# Interface mutations in a minibinder against an N-acetyltransferase domain-containing protein

The target is an N-acetyltransferase domain-containing protein.

Target sequence: MNLTYEISPDEKIECLRDTCNELMTFQKSKAFITPELFDNMNFDTRLIPSVKKALHNYTVIVKDGEQIVGYVYSNISPKETYSNEFATFFDLSSVNRMNVGCLSQFYIKEEYRQYGVGSTLFKLSMEWLKQFEDVEDYFIFVSNGNAAALEFYKRKGFTFSHEILDGFISVLRNK

Starting binder sequence: MKFKIKGLKGLSLALIREYVYYVFSYALSDEDIEELIEDYEETGDVEKLMEKAVELSEEKLRRRR

Predicted structure:
Amino acid sequence: MNLTYEISPDEKIECLRDTCNELMTFQKSKAFITPELFDNMNFDTRLIPSVKKALHNYTVIVKDGEQIVGYVYSNISPKETYSNEFATFFDLSSVNRMNVGCLSQFYIKEEYRQYGVGSTLFKLSMEWLKQFEDVEDYFIFVSNGNAAALEFYKRKGFTFSHEILDGFISVLRNK
Amino acid sequence: MKFKIKGLKGLSLALIREYVYYVFSYALSDEDIEELIEDYEETGDVEKLMEKAVELSEEKLRRRR
Repeated sequence: MNLTYEISPDEKIECLRDTCNELMTFQKSKAFITPELFDNMNFDTRLIPSVKKALHNYTVIVKDGEQIVGYVYSNISPKETYSNEFATFFDLSSVNRMNVGCLSQFYIKEEYRQYGVGSTLFKLSMEWLKQFEDVEDYFIFVSNGNAAALEFYKRKGFTFSHEILDGFISVLRNK
Repeated sequence: MKFKIKGLKGLSLALIREYVYYVFSYALSDEDIEELIEDYEETGDVEKLMEKAVELSEEKLRRRR
């Protein structure tokens, strides 16, 4: 096993297509609430548009040799992005800054979850988010049924904020 | 891009609207989405809604290049 971590520039994320689609399949397999809603979430509908819309992007890819075995995608976005009276990505009631940080996608192949990869990717993402002095609020999106991810983020100090789509997604925040 | 609509059939208007925001807010403005929802309210056709949303999203993302 030869684990390496690489930062991917925005224009070179195509290599994540299969891995991002695998994440969505994994999330669907765990979901109790409306799992079919994941059928339309993939590299083309979630990752590519997110990268094009966000103010700043940070993508770290973990490989075993040449094989991609996981990644994290984080971004900086204006606080009103994707939030209105019909849908709320970021609960704005306590956000005082113009921009927020988002740990948007985070996936590790099951075979690689016992080697500290998750903690390493999380640490790299938080270090990047903290470089933005004008950002204080960080949000994480957890699909329903993924108890392991929820416990992981709780141990890292994140707490429940709100739900999207009647519990399809739980949103966590650092404050 | 082809959207699967099976999980969308039978959802309330409120949940359809929230889902469209959740999926398409990366590409579409709130105004774009509300126009699509208004058309959906007239037709009741969720497949047509998703087709229009995808077409508009692809147009908007091309303009950002």

All structures and binding effects described here are computed predictions, not measurements.

## The binder's termini and first helix

The first variant carries K4H in the binder's N-terminal loop, where K4 rests against target D39 and hydrogen-bonds through its backbone to target N40. Binding after K4H is predicted to be about unchanged, and the mutation is not kept. Histidine makes both contacts, suggesting that neither needs lysine, although binder F3 loses touch with target N40.

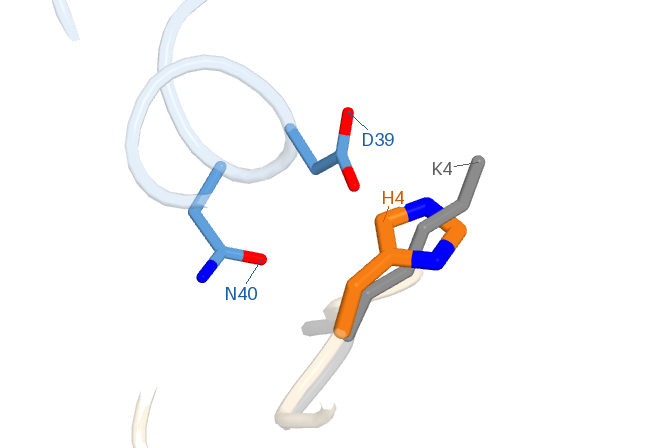
K4H beside target D39 and N40, with the old side chain in gray, the new one in orange and target residues in blue. Here and below, any dashes link polar atoms that lie close in one sampled model; a bond that most other predictions lack is treated as absent in the text.

The next variant combines F3L in the loop with E18I and V23F in helix 1. Binder F3 touches target N40, E18 contacts target A87 and L165 and hydrogen-bonds to the latter's backbone, and V23 grazes target M41, T45 and R46. Predicted engagement of the target wanes sharply, and no reliable pose emerges. A lost hydrogen bond or crowding at position 23 could be responsible, but the mutations are not separated.

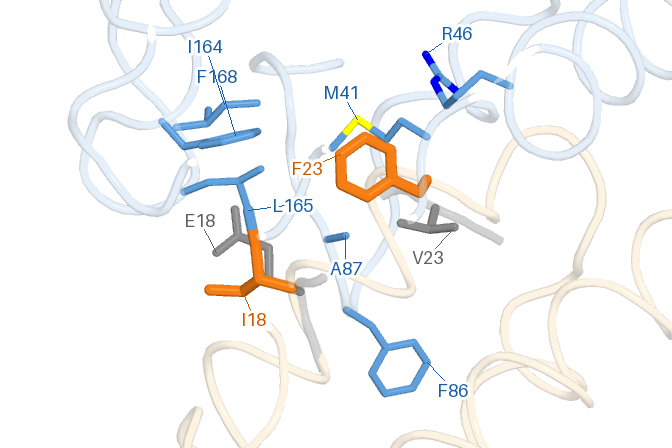
E18I and V23F among target residues including M41, R46, A87 and L165.

R65I replaces the binder's last residue, which lies near the like-charged target K52. Following R65I, the target is expected to be bound about as well as by the starting design, which is retained. Isoleucine only brushes K52, so the repulsion it removes is probably minor.

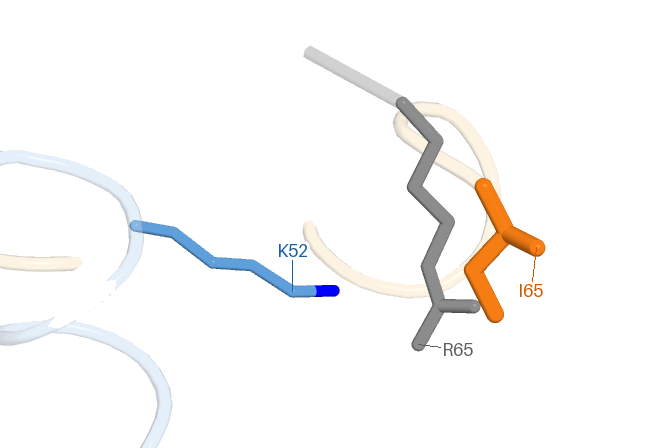
R65I beside target K52.

E18D shortens the binder glutamate that reaches target A87 and the backbone of L165. This variant is predicted to be a looser binder than the starting design and cannot be placed with confidence. Because the charge is preserved, glutamate's extra length probably matters.

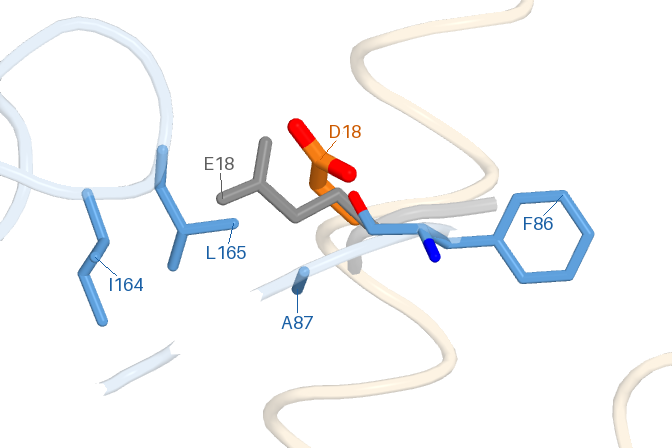
E18D with target F86, A87, I164 and L165.

M1Q changes the binder's first residue, which lies against target D44. Once M1Q is introduced, the modelled interaction strengthens, and this becomes the best design so far. Glutamine makes no persistent target contact, while binder F24 gains contact with target T45 and binder K4 loses its bond to target N40. These contacts do not clearly explain the gain.

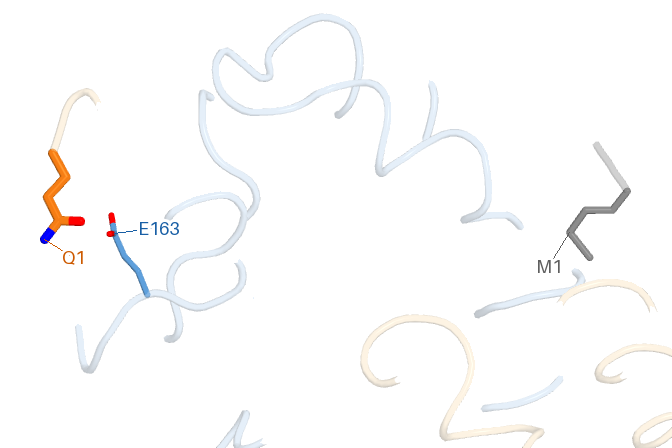
M1Q with target E163, the old binder superimposed on the new pose.

## The aromatic residues of helix 1 and their surroundings

L11E, Y22N and L61V are made together. The binder's loop residue L11 grazes target L37, and L61 in helix 3 touches target P49 and forms a backbone hydrogen bond to K52. Binder Y22 nestles among target M41, R46, F89, F141, I164, L165 and I169, with a backbone hydrogen bond to R46. Carrying these mutations, the binder is predicted to bind far worse than the best design so far and has no dependable pose. Removing the ring from a largely hydrophobic pocket is a plausible cause, though it is not isolated here.

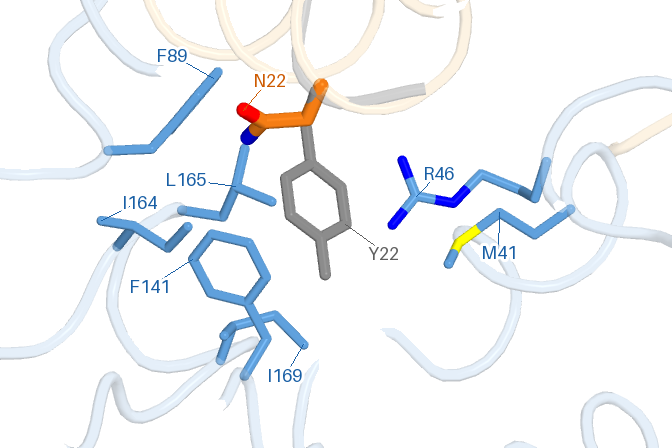
Y22N superimposed on the earlier pose, among target residues including M41, F89, L165 and I169.

F3V shrinks a binder loop residue that now only skims target I33. Predicted binding after F3V is essentially unchanged, and the mutation is set aside. Valine has no lasting target contact, suggesting that the ring contributes little at this stage.

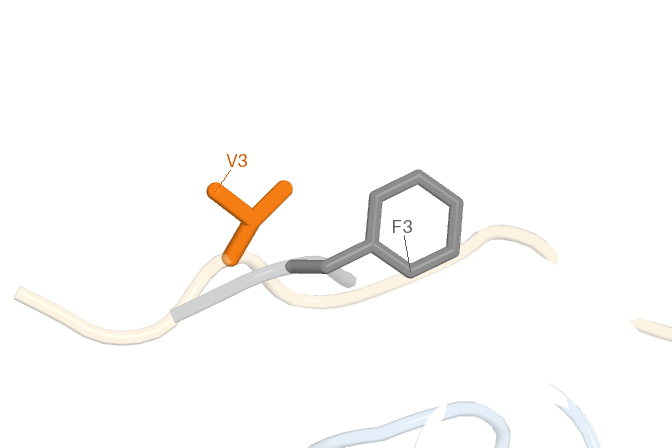
F3V with the old binder superimposed on the new pose and no target residue near enough to draw.

Y22R alone replaces the binder tyrosine seated among target M41, F89, L165 and their neighbors. Computed engagement of the target falls steeply, leaving no trustworthy pose. The pocket probably accommodates a flexible, charged side chain much less readily than an aromatic ring.

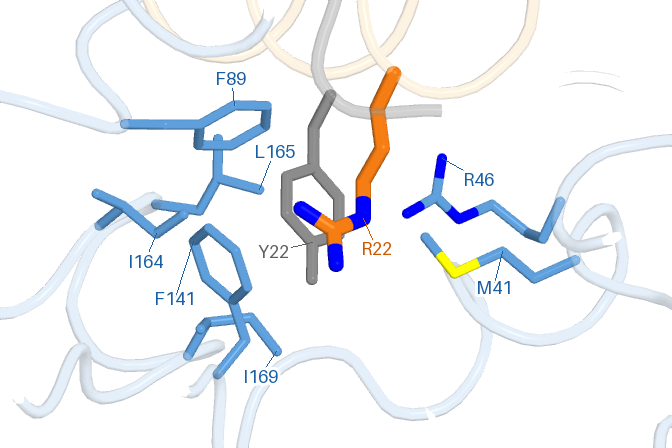
Y22R among target residues including M41, R46, F89 and L165.

D30H alters a residue in binder helix 2 that now lightly touches target N84. Following D30H, the target is expected to be bound as well as by the best design so far, which stays in place. Histidine just reaches target F86, apparently trading one marginal contact for another.

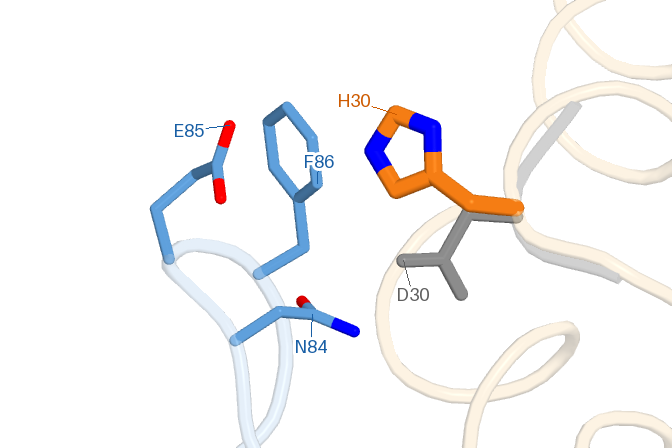
D30H near target N84, E85 and F86.

R64M changes a residue in binder helix 3 that leans on target K52. The variant is predicted to be on par with the best design so far and is not adopted. Methionine keeps the contact, and binder Y26 gains one with target T81. The charge at position 64 seems unimportant in this pose.

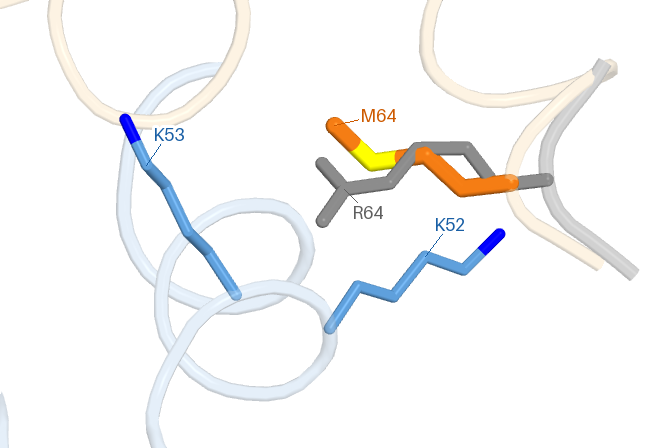
R64M beside target K52 and K53.

F24L, E34F and R64I change one residue in each binder helix, where the originals touch target T45, F86 and K52, respectively. Once they are introduced, the predicted interaction weakens greatly, and the binder's placement becomes uncertain. The contacts do not reveal which mutation is responsible.

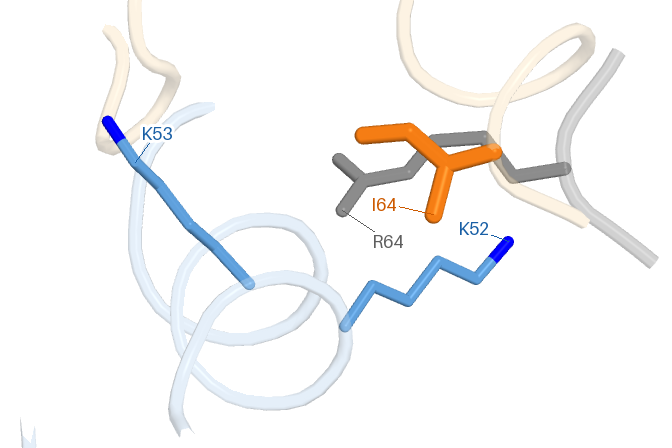
R64I superimposed on the earlier pose, near target K52 and K53.

Y19D replaces a binder tyrosine that lies against target L37 and hydrogen-bonds to its backbone and to target N40. Carrying Y19D, the binder is predicted to bind far worse than the best design so far, with no reliable pose. Aspartate is probably too short to make these contacts, and it brings a charge to a largely nonpolar surface.

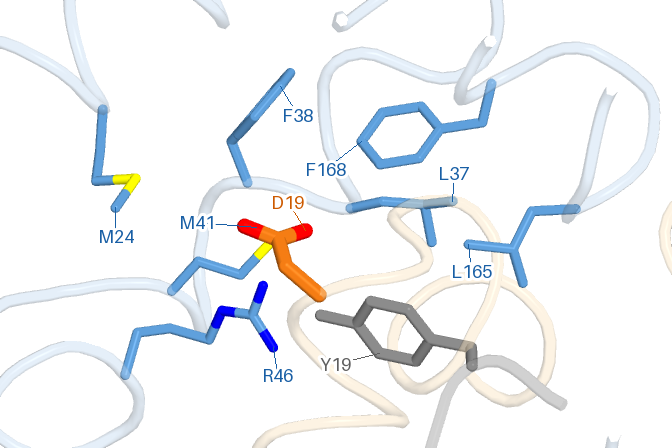
Y19D superimposed on the earlier pose, among target residues including L37, M41, L165 and F168.

K4R and L8I in the binder's loop accompany Y21L in helix 1. K4 now has no stable partner, L8 touches target L37, and Y21 lies across target N84, F86, A87 and F89. Predicted binding after these mutations is reduced. Binder R4 remains free and I8 keeps its contact, but L21 misses target F86. Binder Y26 gains target T81, while binder E58 approaches the like-charged target D44. The lost aromatic contact and new repulsion may both contribute, although no single mutation can be blamed.

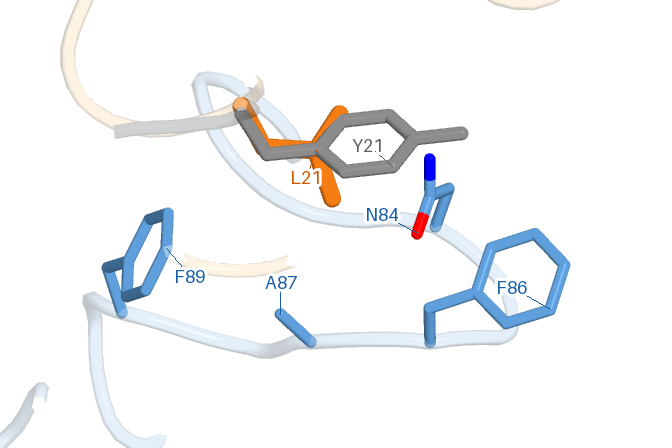
Y21L with target N84, F86, A87 and F89.

## The target loop around E85 and F86

E34Y replaces a glutamate in binder helix 2 that rests on target F86. Modelled engagement of the target by this variant wanes. Tyrosine still touches F86, but binder Y21 loses that contact and gains a hydrogen bond to the backbone of target T81. The new ring may disturb how the binder fits around this loop.

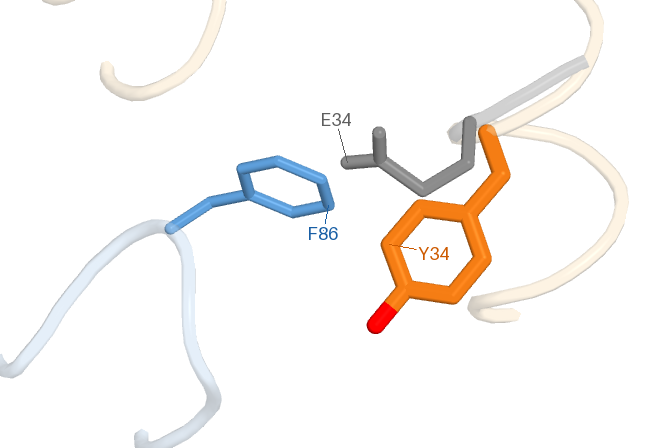
E34Y beside target F86.

E34R reverses the charge of the same binder residue beside target F86. Following E34R, the target is expected to be bound better than by the best design so far, and the mutation is carried forward with M1Q. Arginine keeps the F86 contact and forms a salt bridge with target E85, a likely source of the gain that neither glutamate nor an aromatic residue can offer. The pose also shifts. Binder E18 leaves target L165 to bond with the backbone of T88, binder Y19 bonds to the L165 backbone and touches target F168, and binder L8 leaves target L37.

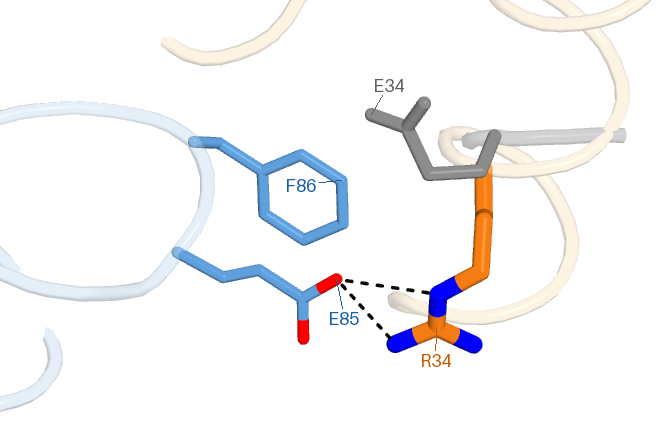
E34R with target E85 and F86.

R17A trims an arginine in binder helix 1 that lies against target F86. The variant is predicted to bind on par with the best design so far, and R17 is retained. Alanine scarcely reaches F86. Binder V23, A27 and M50 gain contacts with target N40, P49 and L37, respectively, while binder F24 loses N40, so the changes may offset one another.

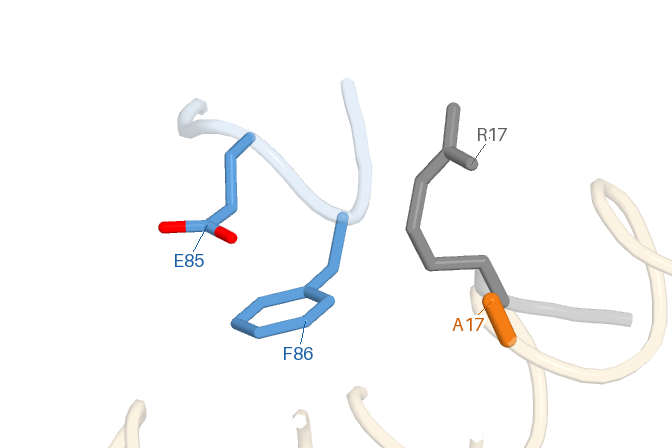
R17A near target E85 and F86.

## The hydrophobic pocket and the interface rim

Y22L replaces the binder tyrosine that now contacts target M41, F89, L165, F168 and I169. Once Y22L is introduced, the computed interaction weakens. Leucine keeps M41, F89 and the backbone bond to target R46, but loses L165, F168 and I169. Binder E18 and Y19 lose their bonds to target T88 and L165, and binder R17 leaves target F86, although binder K4 and L8 regain their earlier contacts. Leucine appears to suit the pocket's chemistry without filling it.

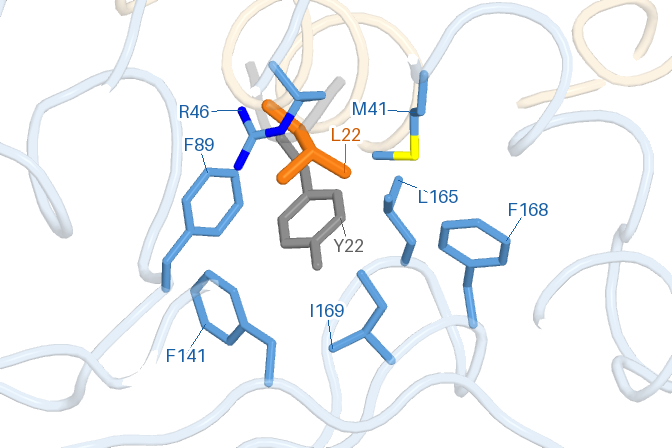
Y22L among target residues including M41, F89, L165, F168 and I169.

G7R, D30E and L61V are combined. The binder's loop residue G7 grazes target T34 and E36, D30 touches target F86 near the like-charged E85, and L61 now rests on target D44. Carrying all three, the binder is predicted to bind better than the best design so far and takes its place. Binder R7 only skims target I33 and T34, while E30 and V61 keep their predecessors' contacts. Binder R17 and R64 gain hydrogen bonds to the backbones of target E85 and D44, respectively. The benefit may therefore be indirect, and it cannot be assigned to one mutation.

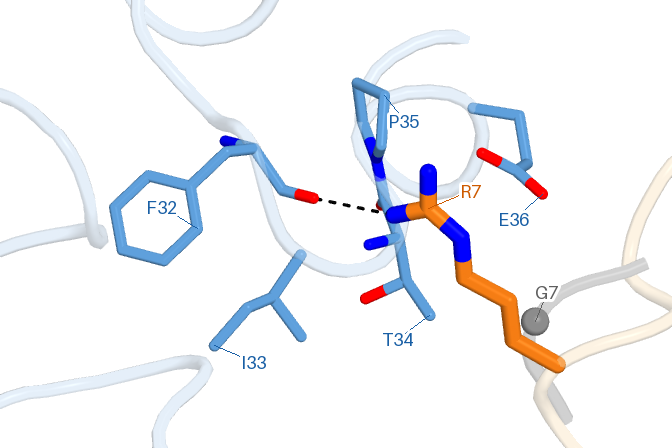
G7R beside target F32, I33, T34, P35 and E36.

Y21H, Y22F and R64M are made together. Binder Y21 touches target T81, N84, F86, A87 and F89, hydrogen-bonding to N84 and the T81 backbone. Binder Y22 fills the pocket, and R64 bonds to the backbone of target D44 near K52. Binding after these mutations is predicted to be reduced. H21 loses target T81 and N84, F22 keeps its contacts except for packing against target R46, and M64 rests on K52 without the D44 bond. The binder's N-terminal loop gains contacts with target F32 and P35, but binder R17 and E18 lose their hydrogen bonds and F24 leaves target N40. The lost hydrogen bonds plausibly explain the decline, though each mutation's share is unknown.

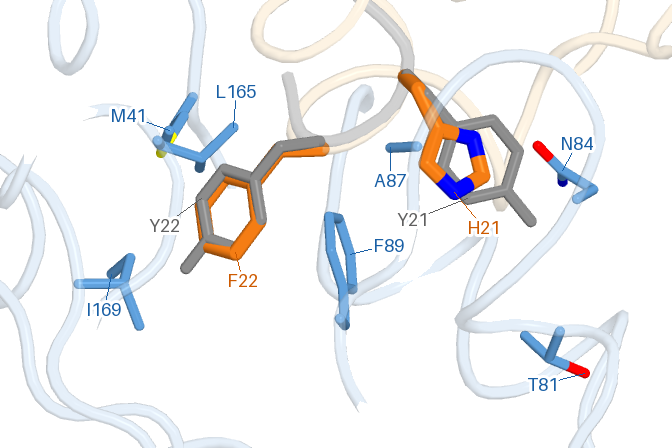
Y21H and Y22F among target residues including M41, T81, N84, F89 and L165.

## What the target favors

The best design overall carries M1Q, G7R, D30E, E34R and L61V. It is predicted to bind far better than the starting design, and its interface is modelled with confidence.

Final binder sequence: QKFKIKRLKGLSLALIREYVYYVFSYALSEEDIRELIEDYEETGDVEKLMEKAVELSEEKVRRRR

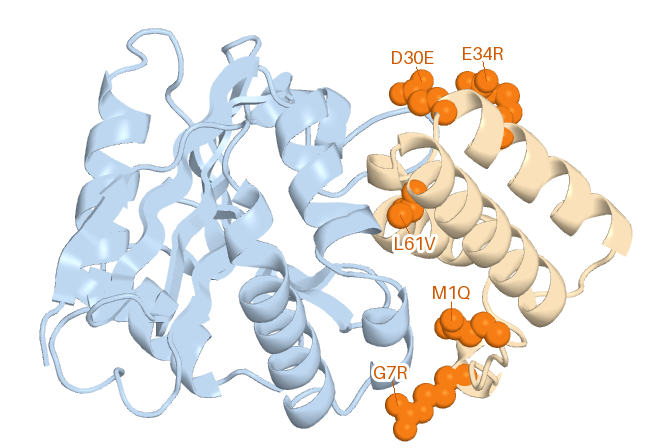
The final complex, with the target in pale blue, the binder in pale orange and side chains that differ from the start as orange spheres.

The predictions favor an interface carried by binder helix 1. Position 22 prefers a large aromatic side chain in the pocket formed by target M41, F89, L165, F168 and I169. Tyrosine is the best supported choice, since phenylalanine is not tested alone. Position 19 favors tyrosine against target L37, L165 and F168, and position 18 favors glutamate, which reaches the target backbone. Tyrosine also appears useful at position 21, although that evidence comes from combined mutations.

On helix 2, the predictions favor arginine at position 34, where it pairs with target E85 and lies against F86. They also favor glutamine at binder position 1, for unclear reasons, and R7, E30 and V61 as a group. The single mutations tried at binder positions 3, 4, 17, 30, 64 and 65 make little predicted difference. The predictions argue against arginine or leucine at position 22, aspartate at 18 or 19, and an aromatic ring at 34.